Substitutions in a 79-residue minibinder against a DUF4878 domain-containing protein

The target was a DUF4878 domain-containing protein, or possibly one domain of it; DUF marks a domain of unknown function. The complexes were modelled and the effects of substitutions on binding were computed; nothing was measured.

Target sequence: MDMILAKGIGSKILITIATSLLFYWIYTAAKLIISARGINPLIKQFFTQVASGRIDAAYLLTTKAYRQHINRQQFIRFLAGLQLNKYRNLKSGRPRIQEGQVILMVKLKSETGDELQLDFTFTKVEEVWKIERIAKLKT

The site combined a helical face, including Asn40, Ile43, Lys44, Phe47, Thr48, Ala51 and Ser52, with a neighboring strand running from Arg88 to Ser92. Leu84, Asn85, Tyr87 and Leu108 completed it. It therefore offered positive charge at Lys44, Arg88 and Lys91, a greasy patch around Ile43, Phe47 and Leu90, and exposed backbone.

Starting binder sequence: SEEEAESLIERLQSYANKPMSKEEAKKLYDELTEIFGEDQMAEAREAVKNGASRVVFEYDETLFLVEGDIVKRLLELVQ

Modelled complex:
Amino acid sequence: MDMILAKGIGSKILITIATSLLFYWIYTAAKLIISARGINPLIKQFFTQVASGRIDAAYLLTTKAYRQHINRQQFIRFLAGLQLNKYRNLKSGRPRIQEGQVILMVKLKSETGDELQLDFTFTKVEEVWKIERIAKLKT
Amino acid sequence: SEEEAESLIERLQSYANKPMSKEEAKKLYDELTEIFGEDQMAEAREAVKNGASRVVFEYDETLFLVEGDIVKRLLELVQ
Repeated sequence: MDMILAKGIGSKILITIATSLLFYWIYTAAKLIISARGINPLIKQFFTQVASGRIDAAYLLTTKAYRQHINRQQFIRFLAGLQLNKYRNLKSGRPRIQEGQVILMVKLKSETGDELQLDFTFTKVEEVWKIERIAKLKT
Repeated sequence: SEEEAESLIERLQSYANKPMSKEEAKKLYDELTEIFGEDQMAEAREAVKNGASRVVFEYDETLFLVEGDIVKRLLELVQ
């Protein structure tokens, strides 16, 4: 096999592989971004339920897996420990996509400038976005 | 813009410490409706009717949490 011809074939194979991976990456990212449009309404719904005192409704926005290891009373104690009543604003950061889940930091601010950062993980269950994890980030 | 939404919410919250005239309430209501939309104002009205301690307003990626009493006063003045 001519060394020049072998080099040309290898380059075409590499370009084809790279193009296919790029298309796959773009396709999967676009699919998740389009699907993740339900994340902002879910965040709004969650905090609306908590702000209205409807904790059971907020709890049902989590996945079954979450509820299997965090019971209702643990969930209530977690929310109470956040002292959400002192915060006046919250803003969602840019979502990160990881292994079919969406990870989103939510920053809450009080009137006095105190900040609370919560890390949300979302997963799609039967075409519906649910909260898989809520973690308090330091400070 | 988000800056307009934030300024408007801050203006609404300022009435926690001062009286609100009917004229001020009507102007503020119209501005809130323009920025947040009629659907959100309907949601706020329903939340106040149901006794919510805080009302949520959304603009883009930001949620504003406003004391229900302030929103209730606003809505009572504009009817």

In the model, binder strand 2 paired with the target strand through backbone hydrogen bonds, while strand 1 and helix 3 faced the target helix. Each mutant below was built on the reference, meaning the best-ranked design so far, which was at first the starting design.

Mutant E43N+L63K altered binder helix 3 and strand 2, and it ranked far lower than the reference. Glu43 had formed a salt bridge with target Lys44, and Leu63 had sat against target Ile43, Lys44, Phe47 and Leu90. The mutant's pose was too uncertain to show what replaced these contacts. A likely reason is that a lysine was poorly suited to a greasy patch bordered by Lys44, although the two substitutions were not separated.

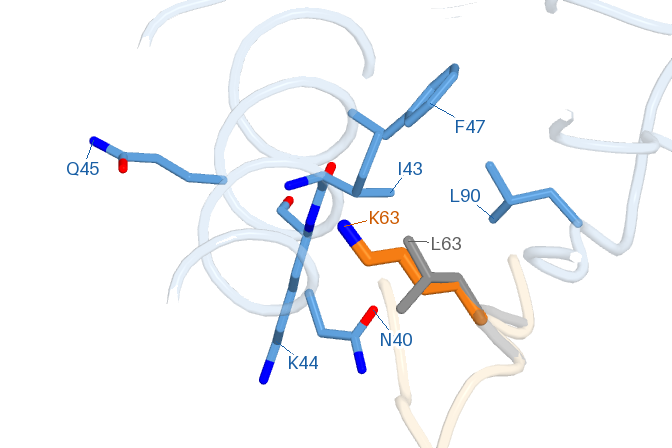
L63K laid onto the earlier design's pose, with the old side chain in gray, the new one in orange and target residues, including Ile43, Lys44, Phe47 and Leu90, in blue. Only one of the repeated predictions is pictured each time, with dashes for its possible hydrogen bonds; some don't hold up in repeat predictions, and the text doesn't count them.

Mutant T62V+E67M, with both substitutions on binder strand 2, was predicted to bind far more weakly than the reference. Thr62 had made only slight contact with target Leu90 and Lys91, whereas Glu67 had formed a salt bridge with target Arg88. Methionine carries no charge to offer that arginine, which may explain part of the drop. The new complex was not modelled confidently, and the pair leaves the share of each substitution open.

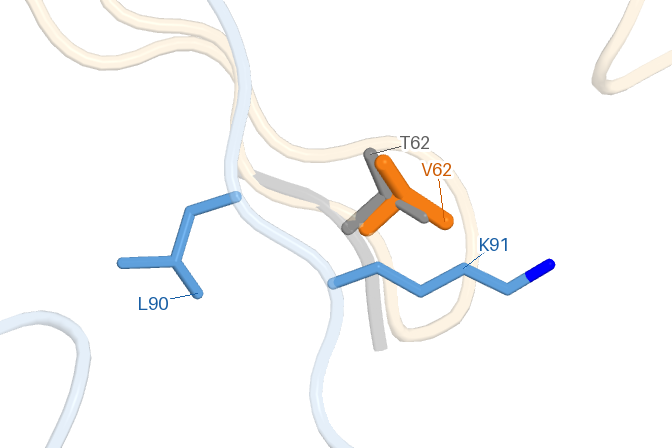
T62V beside target Leu90 and Lys91.

Mutant E43Q+V56N, on helix 3 and strand 1, also ranked far lower, and the reference was kept. Glu43 again lost the charge that had paired with target Lys44, while Val56 had rested against target Thr48. Both replacements were polar and neutral, so the mutant probably gave up a charge pair and some nonpolar contact together. No reliable new pose was available to test that reading.

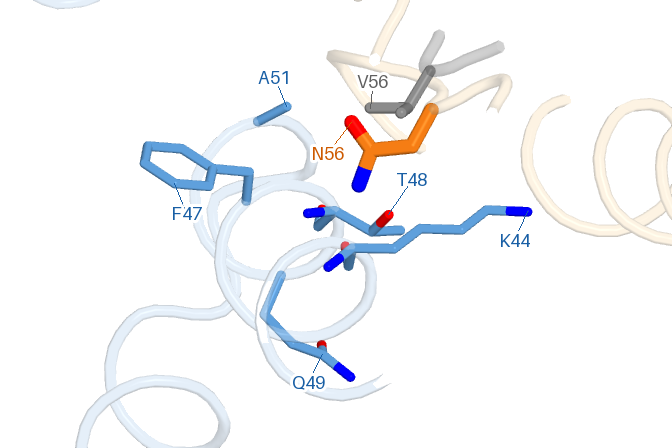
V56N laid onto the earlier design's pose, near target Lys44, Phe47, Thr48 and Ala51.

With R54D+L63Q, which changed one residue on each binder strand, the predicted binding was far weaker than that of the reference. The side chain of Arg54 had hydrogen-bonded to the target backbone at Leu84, Asn85 and Tyr87, despite lying near the like-charged Arg88. Leu63 had covered the greasy patch around Phe47 and Leu90. Aspartate is shorter and glutamine more polar than the residues they replaced, so both sets of contacts were plausibly damaged, but the model of the mutant was too unsure to confirm it.

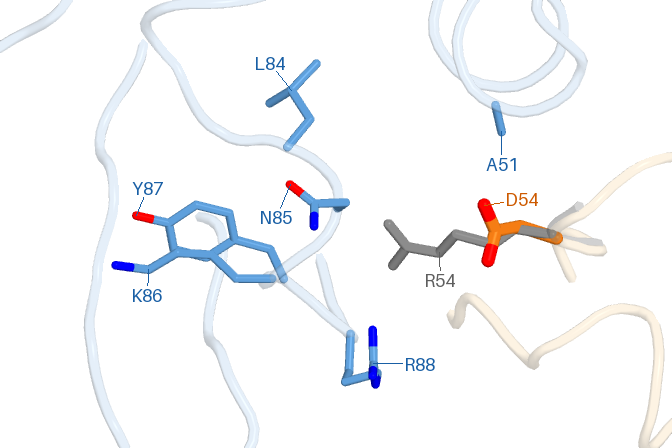
R54D laid onto the earlier design's pose, near target Leu84, Asn85, Tyr87 and Arg88.

Mutant R54F+F64L, again with one substitution per strand, ranked lower than the reference. Phenylalanine at position 54 could not supply the side-chain hydrogen bonds that Arg54 had made to the target backbone, a probable cost. Phe64 had lain against target Asn89, and leucine replaced its aromatic ring with a smaller side chain. The new contacts could not be read with confidence, nor could the two effects be told apart.

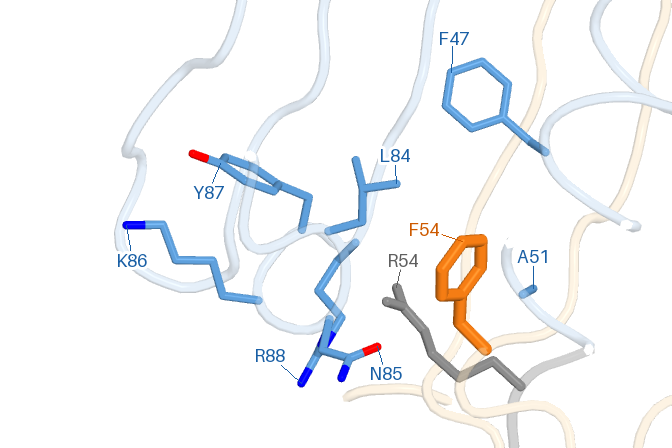
R54F near target Leu84, Asn85, Tyr87 and Arg88.

Mutant E58K+L63E swapped charge into two facing-strand positions of the binder and was predicted to bind far more weakly. Glu58 had both touched target Lys44 and formed a salt bridge with it; lysine there would set like charges near each other. Leu63 had been in nonpolar surroundings, to which glutamate is ill matched. Either change could have hurt, and the uncertain model did not show which mattered more. The starting design remained the reference.

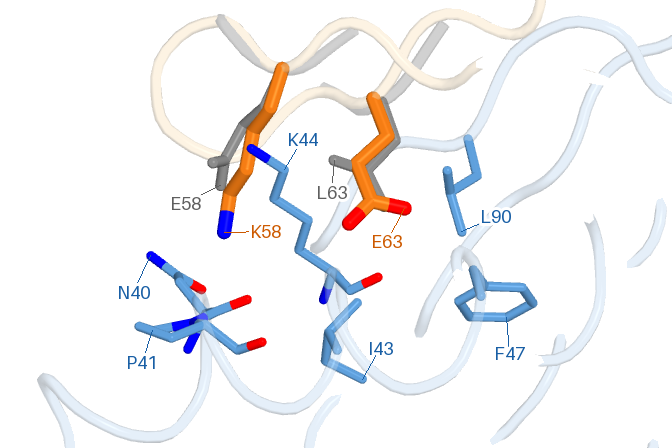
E58K and L63E laid onto the earlier design's pose, near target Ile43, Lys44, Phe47 and Leu90.

Mutant E58L+E61R, at the end of strand 1 and in the loop that follows, ranked lower than the reference. Leucine could not keep the salt bridge between Glu58 and target Lys44. Glu61 had contributed a backbone hydrogen bond with target Ser92, and its replacement brought positive charge to a site already rich in it. Loss of negative charge is a reasonable explanation for the pair, though the mutant's own contacts were not resolved.

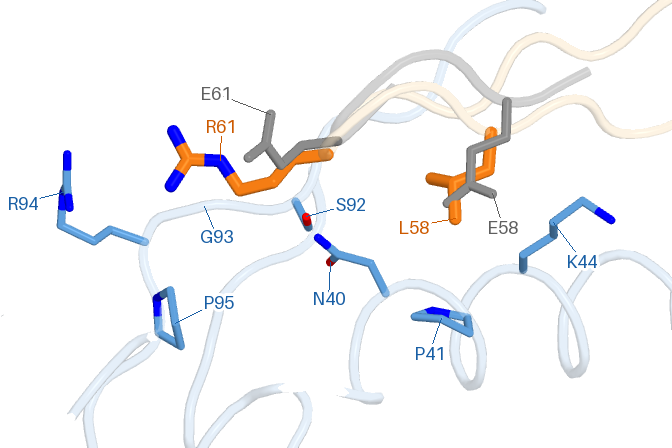
E58L and E61R near target Asn40, Lys44 and Ser92.

Mutant V56Y+E58Y placed two tyrosines on binder strand 1, and it ranked far lower. Val56 had been a compact neighbor of target Thr48, and Glu58 had been the charged partner of target Lys44. Tyrosine is much larger than valine and lacks the charge of glutamate, so crowding, the lost charge pair or both may have contributed. The predicted complex was too vague to decide, and the reference did not change.

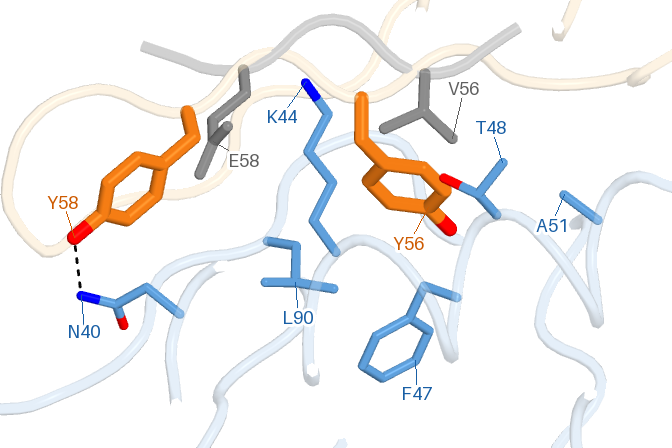
V56Y and E58Y near target Lys44, Phe47, Thr48 and Leu90.

Mutant E67Y, a single substitution on binder strand 2, was predicted to bind more weakly than the reference. Glu67 had formed a salt bridge with target Arg88, and tyrosine has no negative charge with which to replace it. That loss probably mattered here, since nothing else was changed. How the tyrosine itself settled was not clear from the model.

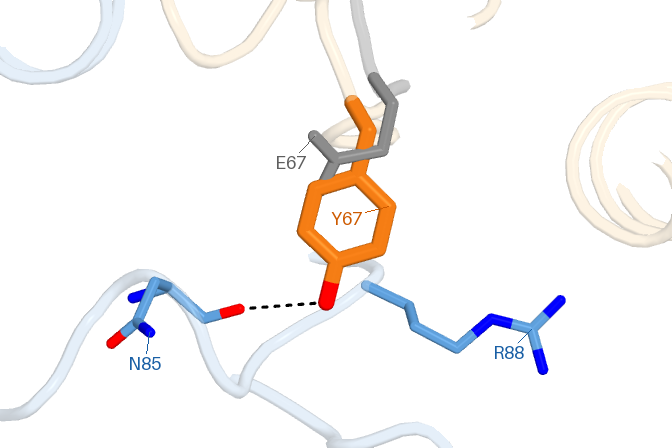
E67Y near target Asn85 and Arg88.

Mutant L65F, also on binder strand 2, ranked far higher than the reference and became the new reference. Leu65 had touched only target Arg88, while its backbone hydrogen-bonded with the same residue. Phe65 kept that backbone bond and reached target Phe47, Asn89 and Leu90 as well as Arg88. The larger aromatic side chain probably gained from this wider nonpolar contact. One hydrogen bond, from the Arg54 side chain to the backbone of target Asn85, was lost, evidently at an affordable price in the prediction.

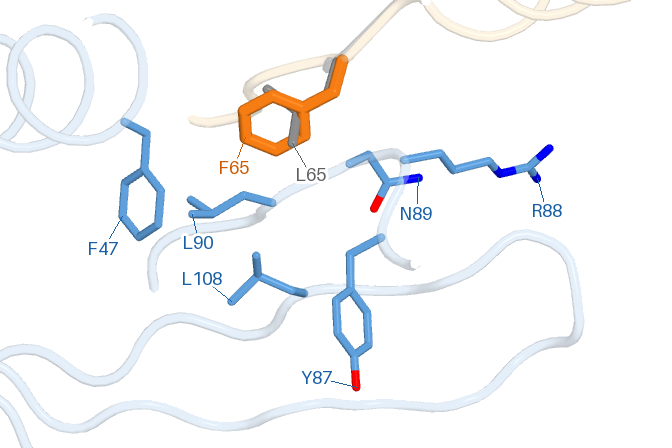
L65F near target Phe47, Arg88, Asn89 and Leu90.

Mutant A47H+S53P, built on the L65F design, altered binder helix 3 and the loop before strand 1; it ranked higher and was taken forward as the reference. Ala47 had no lasting contact with the target, whereas His47 lay against target Thr48. Ser53 had hydrogen-bonded through its side chain to the backbone of target Ala51; Pro53 gave that up and rested against target Ser52. Arg54 also gained a backbone hydrogen bond with Ala51. The added contact may have outweighed the lost bond, but the pair does not show which substitution helped.

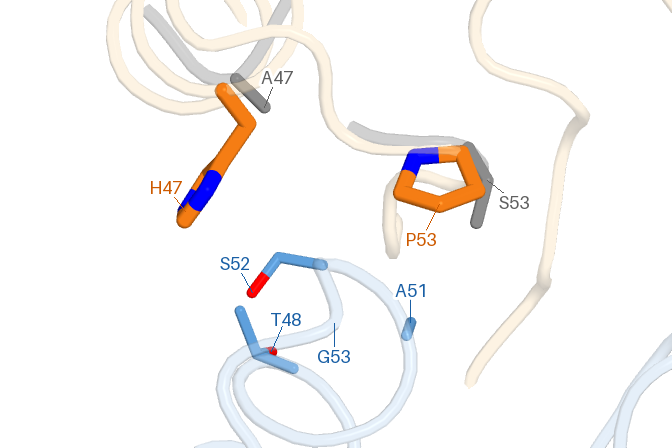
A47H and S53P near target Thr48, Ala51 and Ser52.

Mutant R54V, a single change on binder strand 1, was predicted to bind far more weakly than the reference. Arg54 had hydrogen-bonded through its backbone to target Ala51 and through its side chain to the backbone of Leu84 and Tyr87, while also touching Asn85. Val54 retained only contact with Ala51. Valine is short and nonpolar, so it could not replace the side-chain bonds, a likely cause of the drop. The contacts of His47 with target Thr48 and of Ala52 with target Ser52 disappeared too.

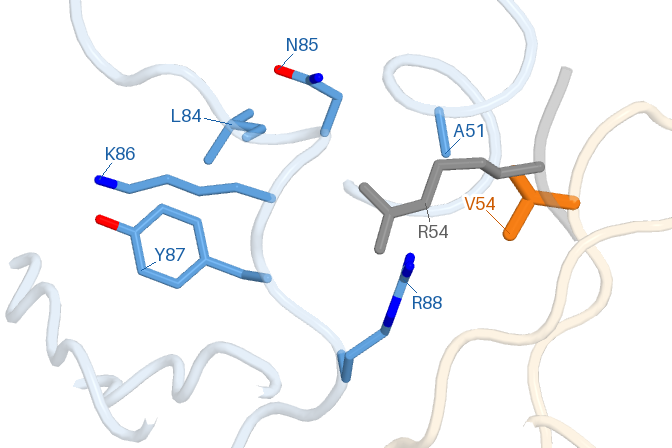
R54V near target Ala51, Leu84, Asn85 and Tyr87.

Mutant E61Q, in the binder loop between the strands, ranked about level with the reference, which was retained. The backbone hydrogen bond between Glu61 and target Ser92 was gone, and Gln61 made only glancing contact with target Asn40, Leu90, Lys91 and Ser92. Elsewhere, Glu67 regained a salt bridge with target Arg88. This exchange of contacts may explain the near-neutral result, and it suggests that a glutamate at position 61 was not essential.

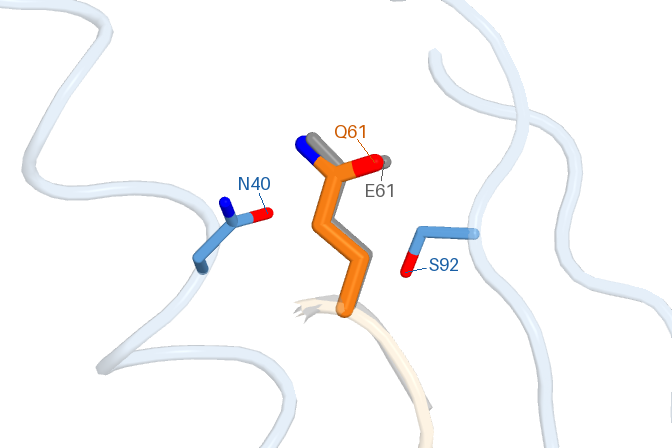
E61Q near target Asn40 and Ser92.

Mutant Q13N+R54Y, on binder helix 1 and strand 1, ranked lower than the reference. Residue 13 made only marginal contact before and after, near target Arg88 and, for asparagine, Glu111. Tyr54 preserved the backbone bond with target Ala51 and formed a side-chain bond to the backbone of Asn85, but lost those to Leu84 and Tyr87. Fewer polar contacts at position 54 may therefore have contributed. The salt bridge between Glu43 and target Lys44 also vanished, while His47 and Glu61 gained hydrogen bonds to target Ser52 and Asn40, respectively.

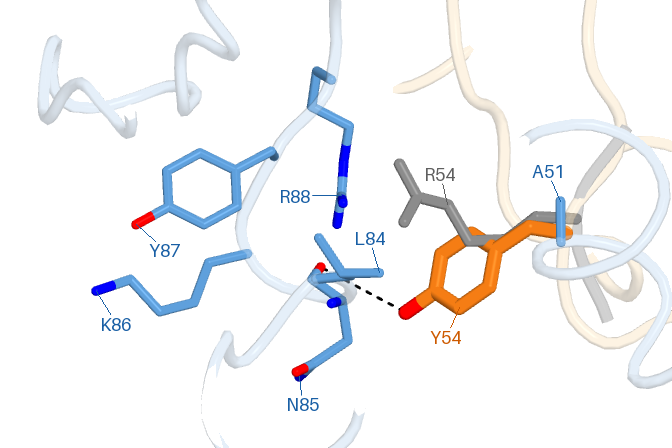
R54Y near target Ala51, Leu84, Asn85 and Tyr87.

Mutant A16E+I35Q, with substitutions on binder helices 1 and 2, showed no real change in rank, and the reference stood. Ala16 had not touched the target steadily, whereas Glu16 formed a salt bridge with target Arg88. Residue 35 had no steady target contact in either form. His47 additionally hydrogen-bonded to target Ser52. The contacts do not explain why these apparent gains brought no predicted benefit.

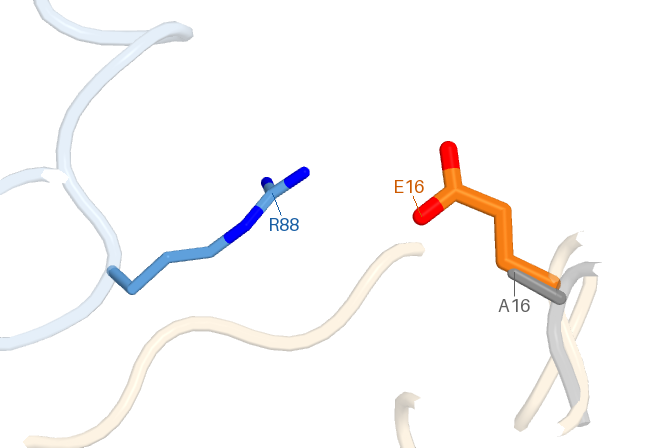
A16E near target Arg88.

Mutant F64Y, on binder strand 2, was predicted to bind about as tightly as the reference, and was not carried forward. Both Phe64 and Tyr64 lay against target Asn89, so the aromatic contact was kept. The backbone hydrogen bond between Glu61 and target Ser92 was lost. The similar ring probably accounts for the small effect.

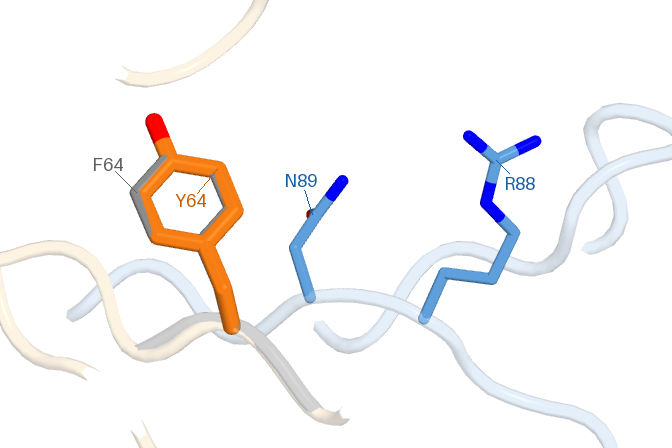
F64Y near target Arg88 and Asn89.

The best design overall was thus the starting binder with L65F, A47H and S53P, and it ranked far higher than the starting design, with a confidently predicted interface.

Final binder sequence: SEEEAESLIERLQSYANKPMSKEEAKKLYDELTEIFGEDQMAEAREHVKNGAPRVVFEYDETLFFVEGDIVKRLLELVQ

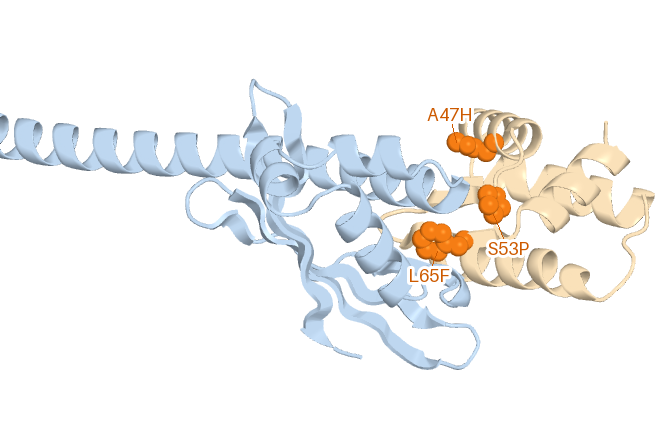
The whole final complex, with the target in pale blue, the binder in pale orange and the side chains that differ from the start as orange spheres.

Taken together, the predictions favored a binder that lines strand 2 with nonpolar and aromatic side chains while its backbone pairs with the target strand. Position 65 gave the clearest gain, with phenylalanine spanning target Phe47 to Leu90. Position 63 appeared to need a nonpolar residue such as leucine: lysine, glutamine and glutamate all accompanied large drops, though always with a second substitution. At position 64, either phenylalanine or tyrosine was acceptable.

On strand 1, position 54 favored arginine, whose long side chain can hydrogen-bond to the target backbone. Valine alone was far worse there, and aspartate, phenylalanine and tyrosine fared poorly in pairs. A small nonpolar residue at position 56 and negative charge at positions 43 and 58, facing target Lys44, also seemed favorable, but those positions were tested only in combinations. In the final model, Glu2 and Glu10 formed salt bridges with target Lys91 and Arg88; neither was tested by substitution. Glu67 mattered in the starting design, where tyrosine alone lowered the rank, but its salt bridge was not a steady feature of the final model.

Histidine at position 47 and proline at position 53 were favorable as a pair. The predictions advise against placing positive charge near Lys44, polar or charged groups on the greasy patch, or short side chains at position 54. They also caution that an extra salt bridge, such as that of Glu16, need not improve the predicted binding.